The binder covers a mostly helical surface of a bacterial protein, the cytotoxic translational repressor of a toxin-antitoxin stability system, where leucines and a phenylalanine lie among charged and polar side chains. The binder is a nanobody, and each chain is numbered sequentially. Every structure and binding effect described here is computed rather than measured.

Target sequence: MSYEVKIKKKVARRLKKLPVNVQKLLFLLIEDLKADGPIQKSWSNFSPLGDDIFHCHLNYRYVACWTHRQGEIEIEVYYVGSREKAPY

Starting nanobody: QLQLVESGGGLVQAGGSLRLSCTASGSYPSMGWFRQGPGKEREFVASILLLIGTTYYADSVKGRFTISRDNAKNTLYLQMNSLKSEDTAVYYCAAETFTKDGGETMHWGKGTRVTVSS

Predicted starting complex, target first:
């Protein structure tokens, strides 16, 4: 079974402003989320941040955060940005 | 098992148009077109980032070539207008395979030949 990944509107509006390599890494993460779900142990610094809330590092400076409610197929990416400004 | 299959090359008069196609067997963060003219090194032509469809072009083709993607058919296109003799080359479809640990490899099609006669 595969998952459906959506990107929160405010994140989607800013995707073009991300460095090109970060956009490529985000693409790969989204493909992994679709295939394997919210638990992404192979991504750097992957950890849950709370109930149904997860993150990993895309590279040294950039992180991605997503949500997944247990039992749902939908995963939502709600933050992609600098580690310094992450909304944990 | 990545497979890239190009088509659409041929002979065309200067000022004419051609559309190249490339069918891919997977999903990639970036796809594009490169070309190699007679006696020249392979050079970048155009690329597209598949996350949101951002496109990039070499200066020599801006305004004349358009890269696009049909996601449903997993097919990459290059529309080439206002062709010039210097566009004569073998055109290669390329797809980027990318790993999380920083490995990056380009996969190439076999190429399709474009000849622009004056």
């Amino acid at each position: 079974m595969s998952y459906e990944v959506k990107i929160k509107k405010k994140v989607a509006r800013r995707l073009k402003k991300l460095p090109v390599n970060v956009q490529k890494l985000l693409f790969l993460l989204i493909e992994d989320l679709k295939a394997d779900g919210p638990i992404q142990k192979s991504w750097s610094n992957f950890s849950p941040l709370g109930d149904d809330i997860f993150h990993c590092h895309l590279n040294y400076r950039y992180v991605a955060c997503w949500t997944h409610r247990q039992g749902e197929i939908e995963i939502e990416v709600y933050y992609v940005g600098s580690r310094e400004k992450a909304p944990y | 098992q990545l497979q890239l299959v190009e088509s659409g090359g041929g002979l065309v008069q200067a000022g004419g148009s051609l559309r190249l196609s490339c069918t891919a067997s997977g999903s990639y963060p970036s796809m594009g077109w490169f070309r190699q003219g007679p006696g020249k090194e392979r050079e970048f032509v155009a690329s597209i980032l598949l996350l949101i469809g951002t496109t990039y072009y070499a200066d020599s083709v801006k305004g004349r070539f358009t890269i696009s993607r049909d996601n449903a058919k997993n097919t990459l296109y290059l529309q080439m207008n206002s062709l010039k003799s210097e566009d004569t080359a073998v055109y290669y479809c390329a797809a980027e395979t990318f790993t999380k640990d920083g490995g990056e490899t380009m996969h190439w099609g076999k190429g399709t030949r474009v000849t622009v006669s004056s």

Each mutant is built on and compared with the reference, the best design so far, and its swaps are carried forward only if it becomes the new reference. Swapped residues always belong to the binder, and the partners they touch belong to the target.

Problem: Binder Pro29 rests against target Lys24, Phe27 and Leu28, while binder Lys100 hydrogen-bonds to Ser42 and touches Trp43. What does p.Pro29Ile + p.Lys100Trp do?

Solution: Predicted affinity falls sharply, and the nanobody cannot be reliably placed on the target. Losing proline's rigidity or lysine's polar tip could be responsible.

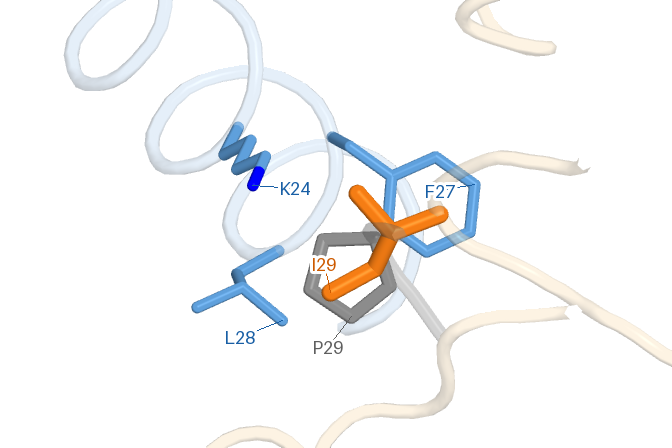
The p.Pro29Ile swap beside target Lys24, Phe27 and Leu28, with the old side chain gray, the new one orange and target residues blue. Each close-up shows one of several predicted models, with close polar atoms joined by dashes; the text counts only contacts that most of the models share.

Problem: Binder Tyr28 grazes target Phe27, Leu51 nestles among Leu15, Gln23, Leu26 and Phe27, and Phe98 covers Lys24, Leu25 and Leu28. How does p.Tyr28Leu + p.Leu51Gln + p.Phe98Gly fare?

Solution: It is predicted to be strongly deleterious. No dependable binding arrangement emerges, plausibly because polar glutamine and tiny glycine strip hydrophobic cover from the target's leucines.

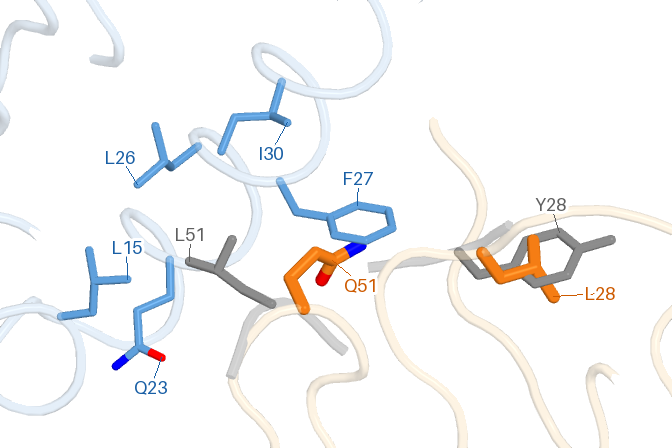
The p.Leu51Gln and p.Tyr28Leu swaps, overlaid on the reference pose, with target Leu15, Gln23, Leu26 and Phe27.

Problem: Binder Ser27 touches target Phe27, and Glu96 lies against Lys24 in a salt bridge. What follows from p.Ser27Ile + p.Glu96Arg?

Solution: Predicted affinity is much lower, and the binder's placement is uncertain. Turning attraction to Lys24 into repulsion is a likely cause, though Ile27 may contribute.

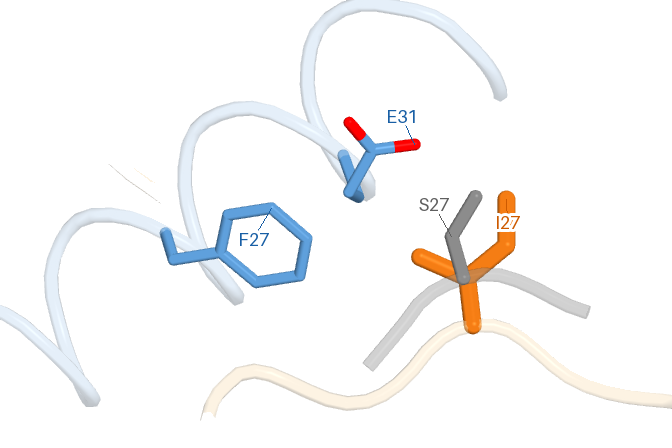
The p.Ser27Ile swap near target Phe27 and Glu31.

Problem: Binder Ile52 contacts target Leu15 and Lys16, while Phe98 covers Lys24, Leu25 and Leu28. What happens with p.Ile52Thr + p.Phe98Arg?

Solution: Predicted affinity rises, and this mutant becomes the reference. Thr52 keeps isoleucine's contacts and adds a hydrogen bond to Gln23. Arg98 touches Lys24 and Leu28 but loses Leu25 and brings positive charge near the lysine. Threonine's hydroxyl may outweigh an awkward arginine, although neither swap is tested alone.

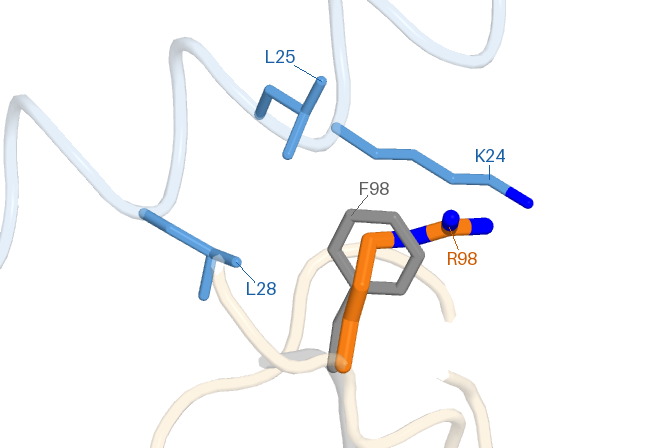
The p.Phe98Arg swap with target Lys24, Leu25 and Leu28.

Problem: Binder Leu49 leans on target Val20, which Tyr56 only brushes. How does p.Leu49Trp + p.Tyr56Trp compare?

Solution: The pair is computed to be highly unfavorable, yielding no trustworthy model of the complex. There may be too little room near Val20 for bulky indole rings.

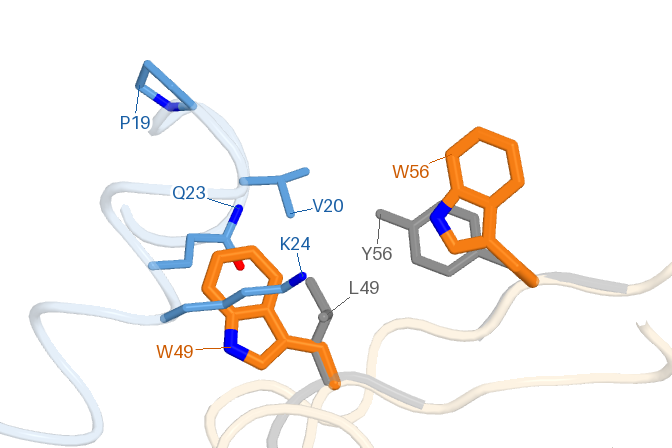
The p.Leu49Trp and p.Tyr56Trp swaps, overlaid on the reference pose, with target Pro19, Val20, Gln23 and Lys24.

Problem: Binder Arg98 touches target Leu28 and the like-charged Lys24. Binder Lys100 now forms a salt bridge with Asp32, besides its Ser42 hydrogen bond and Trp43 contact. What does p.Arg98Ile + p.Lys100Arg bring?

Solution: It is predicted to be beneficial, and both swaps enter the reference. Ile98 contacts Lys24, Leu25 and Leu28, while Arg100 keeps the Asp32 bridge and lies against Ser42 and Trp43 without the hydrogen bond. Binder Glu104 gains a salt bridge to Lys24, and binder Pro29 loses Leu28. Restored hydrophobic cover and better charge balance around Lys24 probably help, as may arginine's broad, flat tip.

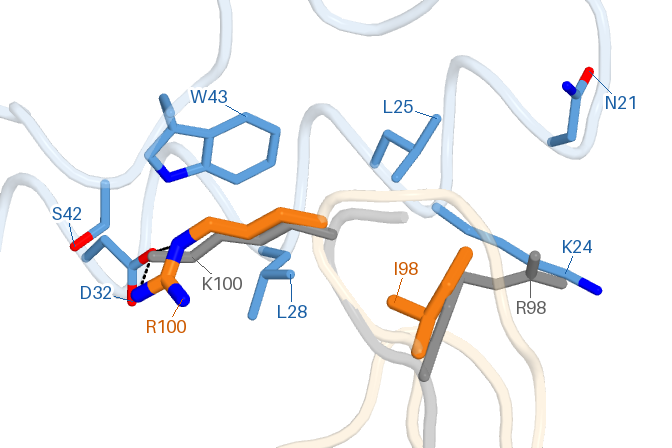
The p.Lys100Arg and p.Arg98Ile swaps with target Lys24, Leu25, Leu28, Asp32, Ser42 and Trp43.

Problem: Binder Tyr28 skims target Phe27, Arg100 engages Asp32, Ser42 and Trp43, and Glu104 pairs with Lys24. What is the effect of p.Tyr28Ser + p.Arg100Pro + p.Glu104Thr?

Solution: Predicted affinity falls. Ser28 still skims Phe27 and binder Pro29 regains Leu28, but neither Pro100 nor Thr104 holds a lasting contact. The missing salt bridges are the likeliest explanation.

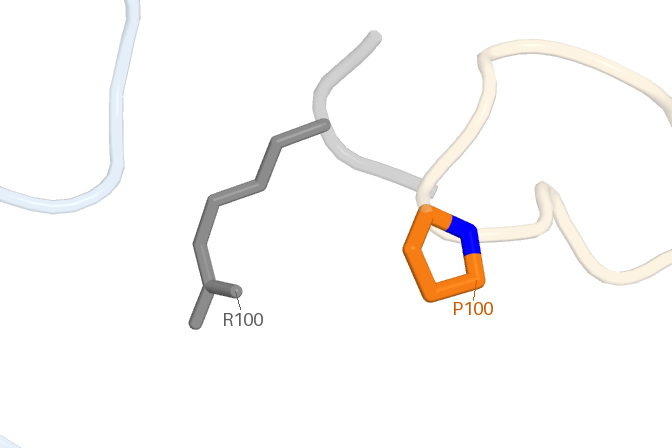
The p.Arg100Pro swap, with the earlier binder overlaid on the mutant's pose.

Problem: Binder Tyr28 brushes target Phe27, Leu49 meets Val20, and Glu96 lies along Lys24 in a salt bridge. Where does p.Tyr28Arg + p.Leu49Tyr + p.Glu96Asp lead?

Solution: Predicted affinity is far lower. Yet Arg28 still brushes Phe27, Tyr49 reaches Lys24 as well as Val20, and Asp96 keeps the bridge. The contacts do not explain the drop, though crowding by a ring at position 49 is again possible.

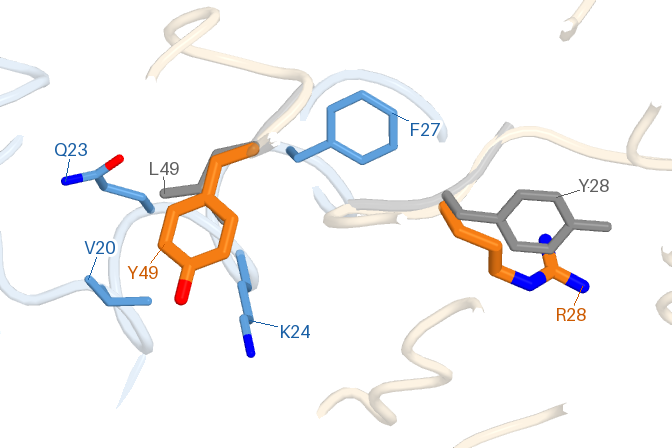
The p.Leu49Tyr and p.Tyr28Arg swaps with target Val20, Gln23, Lys24 and Phe27.

Problem: Binder Tyr28 grazes target Phe27, while Asp101 and Met106 have no persistent partner on the target. What does p.Tyr28Ala + p.Asp101Ser + p.Met106Gln do?

Solution: The combination is computed to be favorable and becomes the reference. Ala28 still grazes Phe27, Ser101 and Gln106 find no partner, and binder Glu96 loses its packing against Lys24 but retains the salt bridge. These contacts leave the gain unexplained; an effect on loop shape is one possibility.

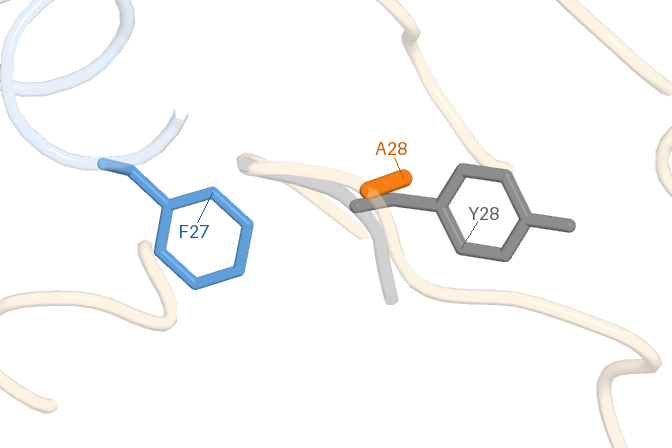
The p.Tyr28Ala swap beside target Phe27.

Problem: Binder Leu50 touches target Phe27, and Leu51 sits among Leu15, Gln23, Leu26 and Phe27. How does p.Leu50Val + p.Leu51His fare?

Solution: Predicted affinity falls steeply. Val50 retains Phe27, but His51 contacts only Phe27 and Ile30. A flat, polar ring probably suits this largely hydrophobic pocket less well than leucine does.

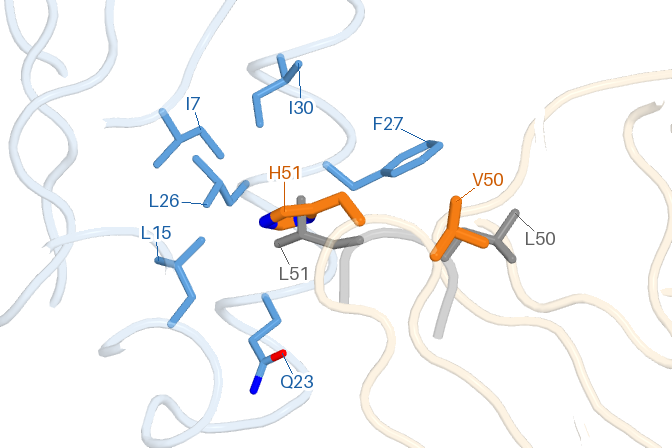
The p.Leu51His and p.Leu50Val swaps with target Leu15, Gln23, Leu26, Phe27 and Ile30.

Problem: Binder Ala28 skims target Phe27, while Thr52 contacts Leu15 and Lys16 and hydrogen-bonds to Gln23. What comes of p.Ala28Phe + p.Thr52Met?

Solution: This mutant is predicted to be deleterious. Phe28 remains peripheral, and binder Glu96 settles against Lys24 again. Met52 keeps Leu15 and Lys16 but lacks the hydroxyl that bonded to Gln23, which may account for the decline.

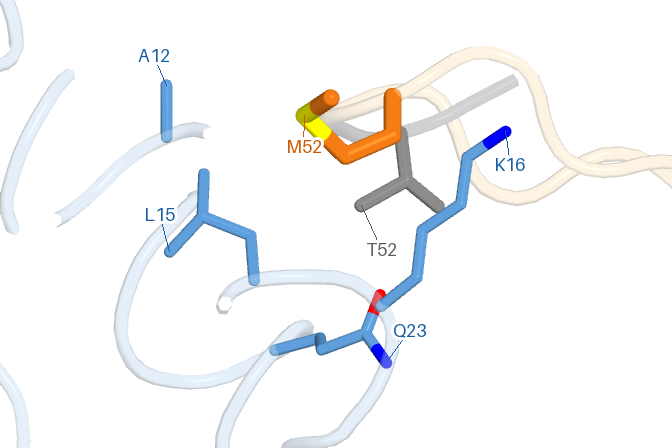
The p.Thr52Met swap with target Ala12, Leu15, Lys16 and Gln23.

Problem: Binder Ser30, Thr54 and Gly102 make glancing contact with target Lys24, Lys16 and Leu25, respectively. What happens with p.Ser30Met + p.Thr54Ser + p.Gly102Glu?

Solution: The set is computed to be strongly unfavorable. Met30 and binder Leu49 now press against Lys24, Ser54 stays marginal, and Glu102 touches Leu25 and hydrogen-bonds to Asn21. The added contacts do not account for the loss; perhaps the loop needs glycine's backbone freedom.

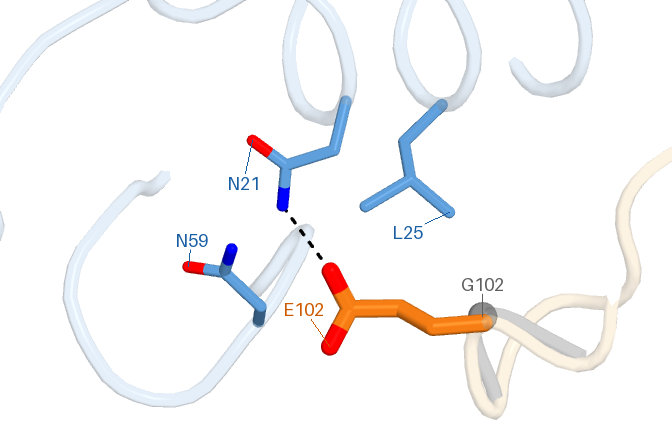
The p.Gly102Glu swap with target Asn21, Leu25 and Asn59.

Problem: Binder Pro29 rests on target Lys24 and Phe27, Ser30 grazes Lys24, and Ile98 covers Lys24, Leu25 and Leu28. How does p.Pro29Ala + p.Ser30Lys + p.Ile98Arg compare?

Solution: Predicted affinity is much lower. Ala29 keeps proline's partners, but Lys30 and Arg98 both put positive charge against Lys24, and Arg98 retains Leu25 while losing Leu28. Since an earlier reference carries Arg98, the accumulated repulsion or the lost proline may matter more than arginine alone.

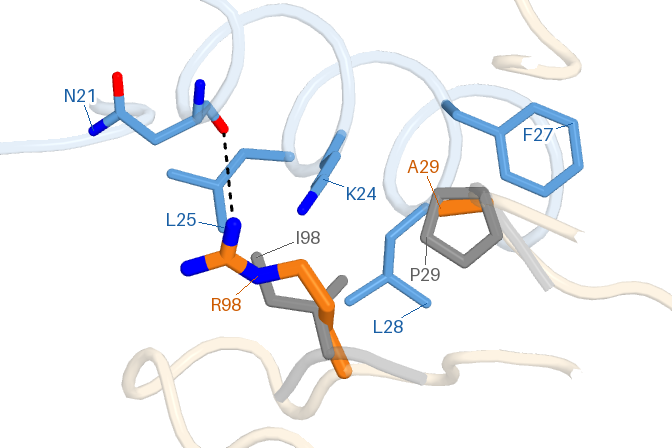
The p.Ile98Arg and p.Pro29Ala swaps with target Lys24, Leu25, Phe27 and Leu28.

Problem: Binder Thr52 meets target Leu15, Lys16 and Gln23, Tyr56 brushes Val20, and Arg100 bridges to Asp32 while touching Ser42 and Trp43. What does p.Thr52Ser + p.Tyr56Met + p.Arg100Tyr bring?

Solution: It is predicted to be severely deleterious. Ser52 preserves threonine's contacts, hydrogen bond included, Met56 has no stable partner, and binder Leu51 exchanges Gln23 for Ile30. Tyr100 keeps Ser42 and Trp43 but offers Asp32 only a hydrogen bond, so the lost charge pairing is a reasonable suspect.

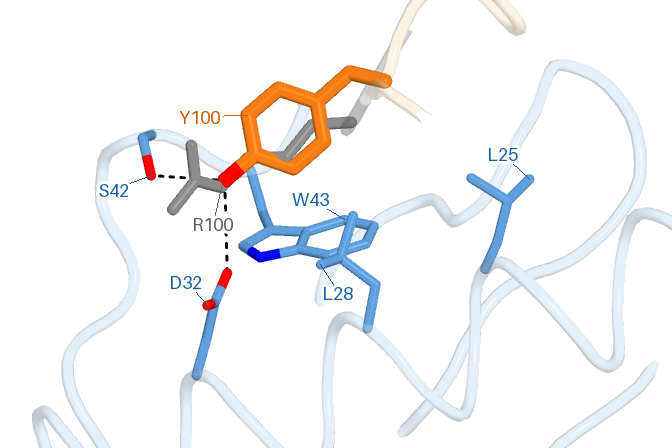
The p.Arg100Tyr swap with target Asp32, Ser42 and Trp43.

Problem: Binder Thr52 touches target Leu15 and Lys16 and bonds to Gln23, Thr99 skims Leu25 and Leu28, and Gly102 grazes Leu25. What follows from p.Thr52Leu + p.Thr99Leu + p.Gly102Tyr?

Solution: Predicted affinity falls a long way. Leu52 keeps the packing without the hydrogen bond, and neither Leu99 nor Tyr102 engages the target consistently. Binder Leu51 loses Leu15, although binder Pro29 gains Leu28 and binder Leu49 gains Lys24. The missing hydroxyl and the replaced glycine could both contribute.

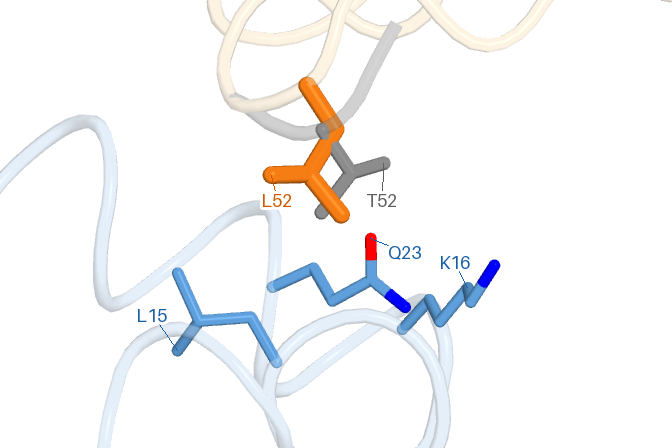
The p.Thr52Leu swap with target Leu15, Lys16 and Gln23.

Problem: Binder Leu51 occupies the pocket of target Leu15, Gln23, Leu26 and Phe27, while Arg100 engages Asp32, Ser42 and Trp43. What is the effect of p.Leu51Trp + p.Arg100Gln?

Solution: The pair is computed to be very unfavorable, with no reliable docked position. Tryptophan may overfill the pocket, and uncharged glutamine cannot form a salt bridge with Asp32.

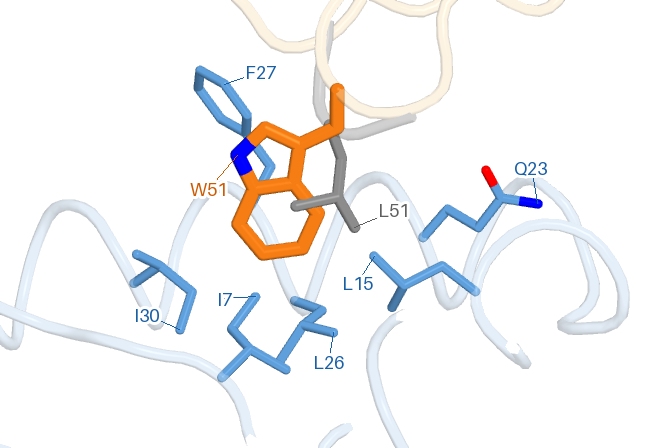
The p.Leu51Trp swap with target Leu15, Gln23, Leu26 and Phe27.

Problem: Binder Leu50 lies against target Phe27, and Glu104 forms a salt bridge with Lys24. Where does p.Leu50Tyr + p.Glu104Asp lead?

Solution: Predicted affinity is lower. Tyr50 keeps Phe27, but Asp104 loses the bridge, probably because it is shorter. Binder Leu51 and Ile98 also lose Gln23 and Leu28, respectively. These losses seem to outweigh closer contact between binder Glu96 and Lys24 and a new hydrogen bond from binder Arg100 to the Ser42 backbone.

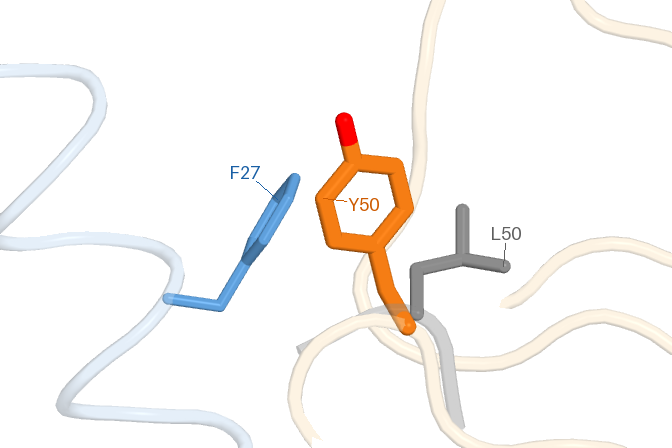
The p.Leu50Tyr swap beside target Phe27.

Problem: Binder Ala28 brushes target Phe27, and Pro29 rests on Lys24 and Phe27. How does p.Ala28Val + p.Pro29Gln fare?

Solution: The mutant is predicted to be deleterious. Both new residues keep the old partners, but binder Ser27 loses Phe27. Proline's ring may help hold this loop in position.

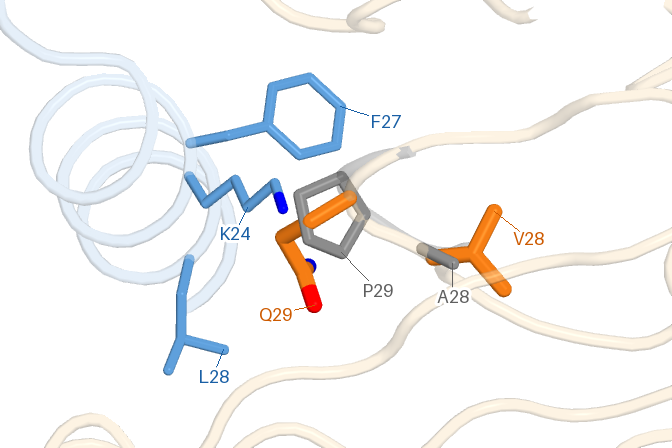
The p.Pro29Gln and p.Ala28Val swaps with target Lys24, Phe27 and Leu28.

Problem: Binder Ala28 and Gly102 graze target Phe27 and Leu25, respectively, while Glu96 bridges to Lys24. What does p.Ala28Leu + p.Glu96Trp + p.Gly102Leu do?

Solution: Predicted affinity falls sharply. Binder Leu28 stays peripheral, Trp96 only skims Lys24, and Leu102 holds no lasting contact. Target Leu28 gains binder Pro29 but loses binder Ile98, and binder Arg100 slips from Ser42. The broken salt bridge is a likely cause, perhaps compounded by losing glycine.

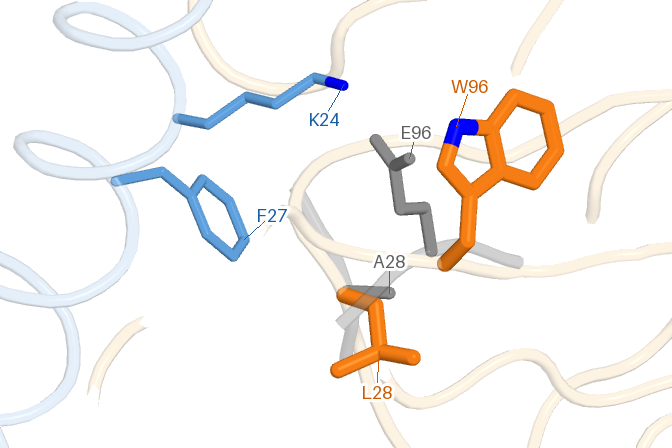
The p.Glu96Trp and p.Ala28Leu swaps with target Lys24 and Phe27.

The best design overall is the last reference, whose predicted affinity is far higher than the starting nanobody's and whose interface is modelled with confidence. Relative to the start, it carries p.Tyr28Ala + p.Ile52Thr + p.Phe98Ile + p.Lys100Arg + p.Asp101Ser + p.Met106Gln.

Final nanobody: QLQLVESGGGLVQAGGSLRLSCTASGSAPSMGWFRQGPGKEREFVASILLLTGTTYYADSVKGRFTISRDNAKNTLYLQMNSLKSEDTAVYYCAAETITRSGGETQHWGKGTRVTVSS

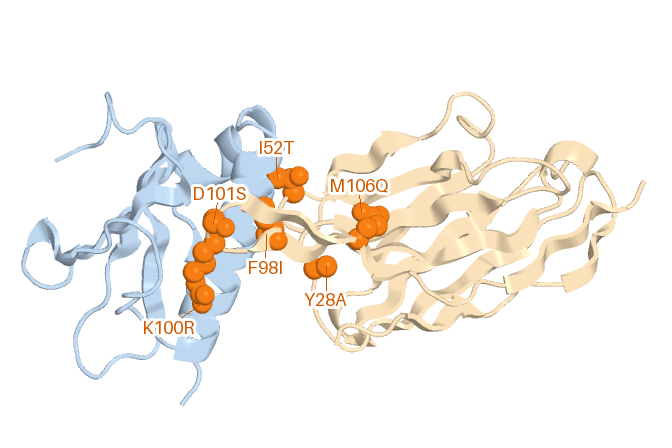
The whole final complex, with the target pale blue, the binder pale orange and side chains that differ from the start as orange spheres.

Because every mutant combines swaps, the preferences of single positions are inferences. The predictions favor medium-sized aliphatic side chains over the target's hydrophobic surface: binder Leu51 in the pocket of Leu15, Gln23, Leu26 and Phe27, Ile98 over Leu25 and Leu28, and Leu49 on Val20. Binder Ser27, Pro29 and Leu50 complete the cover of Phe27. They also favor well-matched polar partners, with binder Thr52 hydrogen-bonding to target Gln23, Glu96 and Glu104 reaching target Lys24, and a positive residue at position 100 pairing with target Asp32.

The predictions disfavor polar or oversized residues at binder position 51, aromatic rings at 49, replacement of Pro29 or Gly102, loss of the salt bridges, and a buildup of positive charge around target Lys24. Extra bulk and extra contacts do not by themselves raise predicted affinity.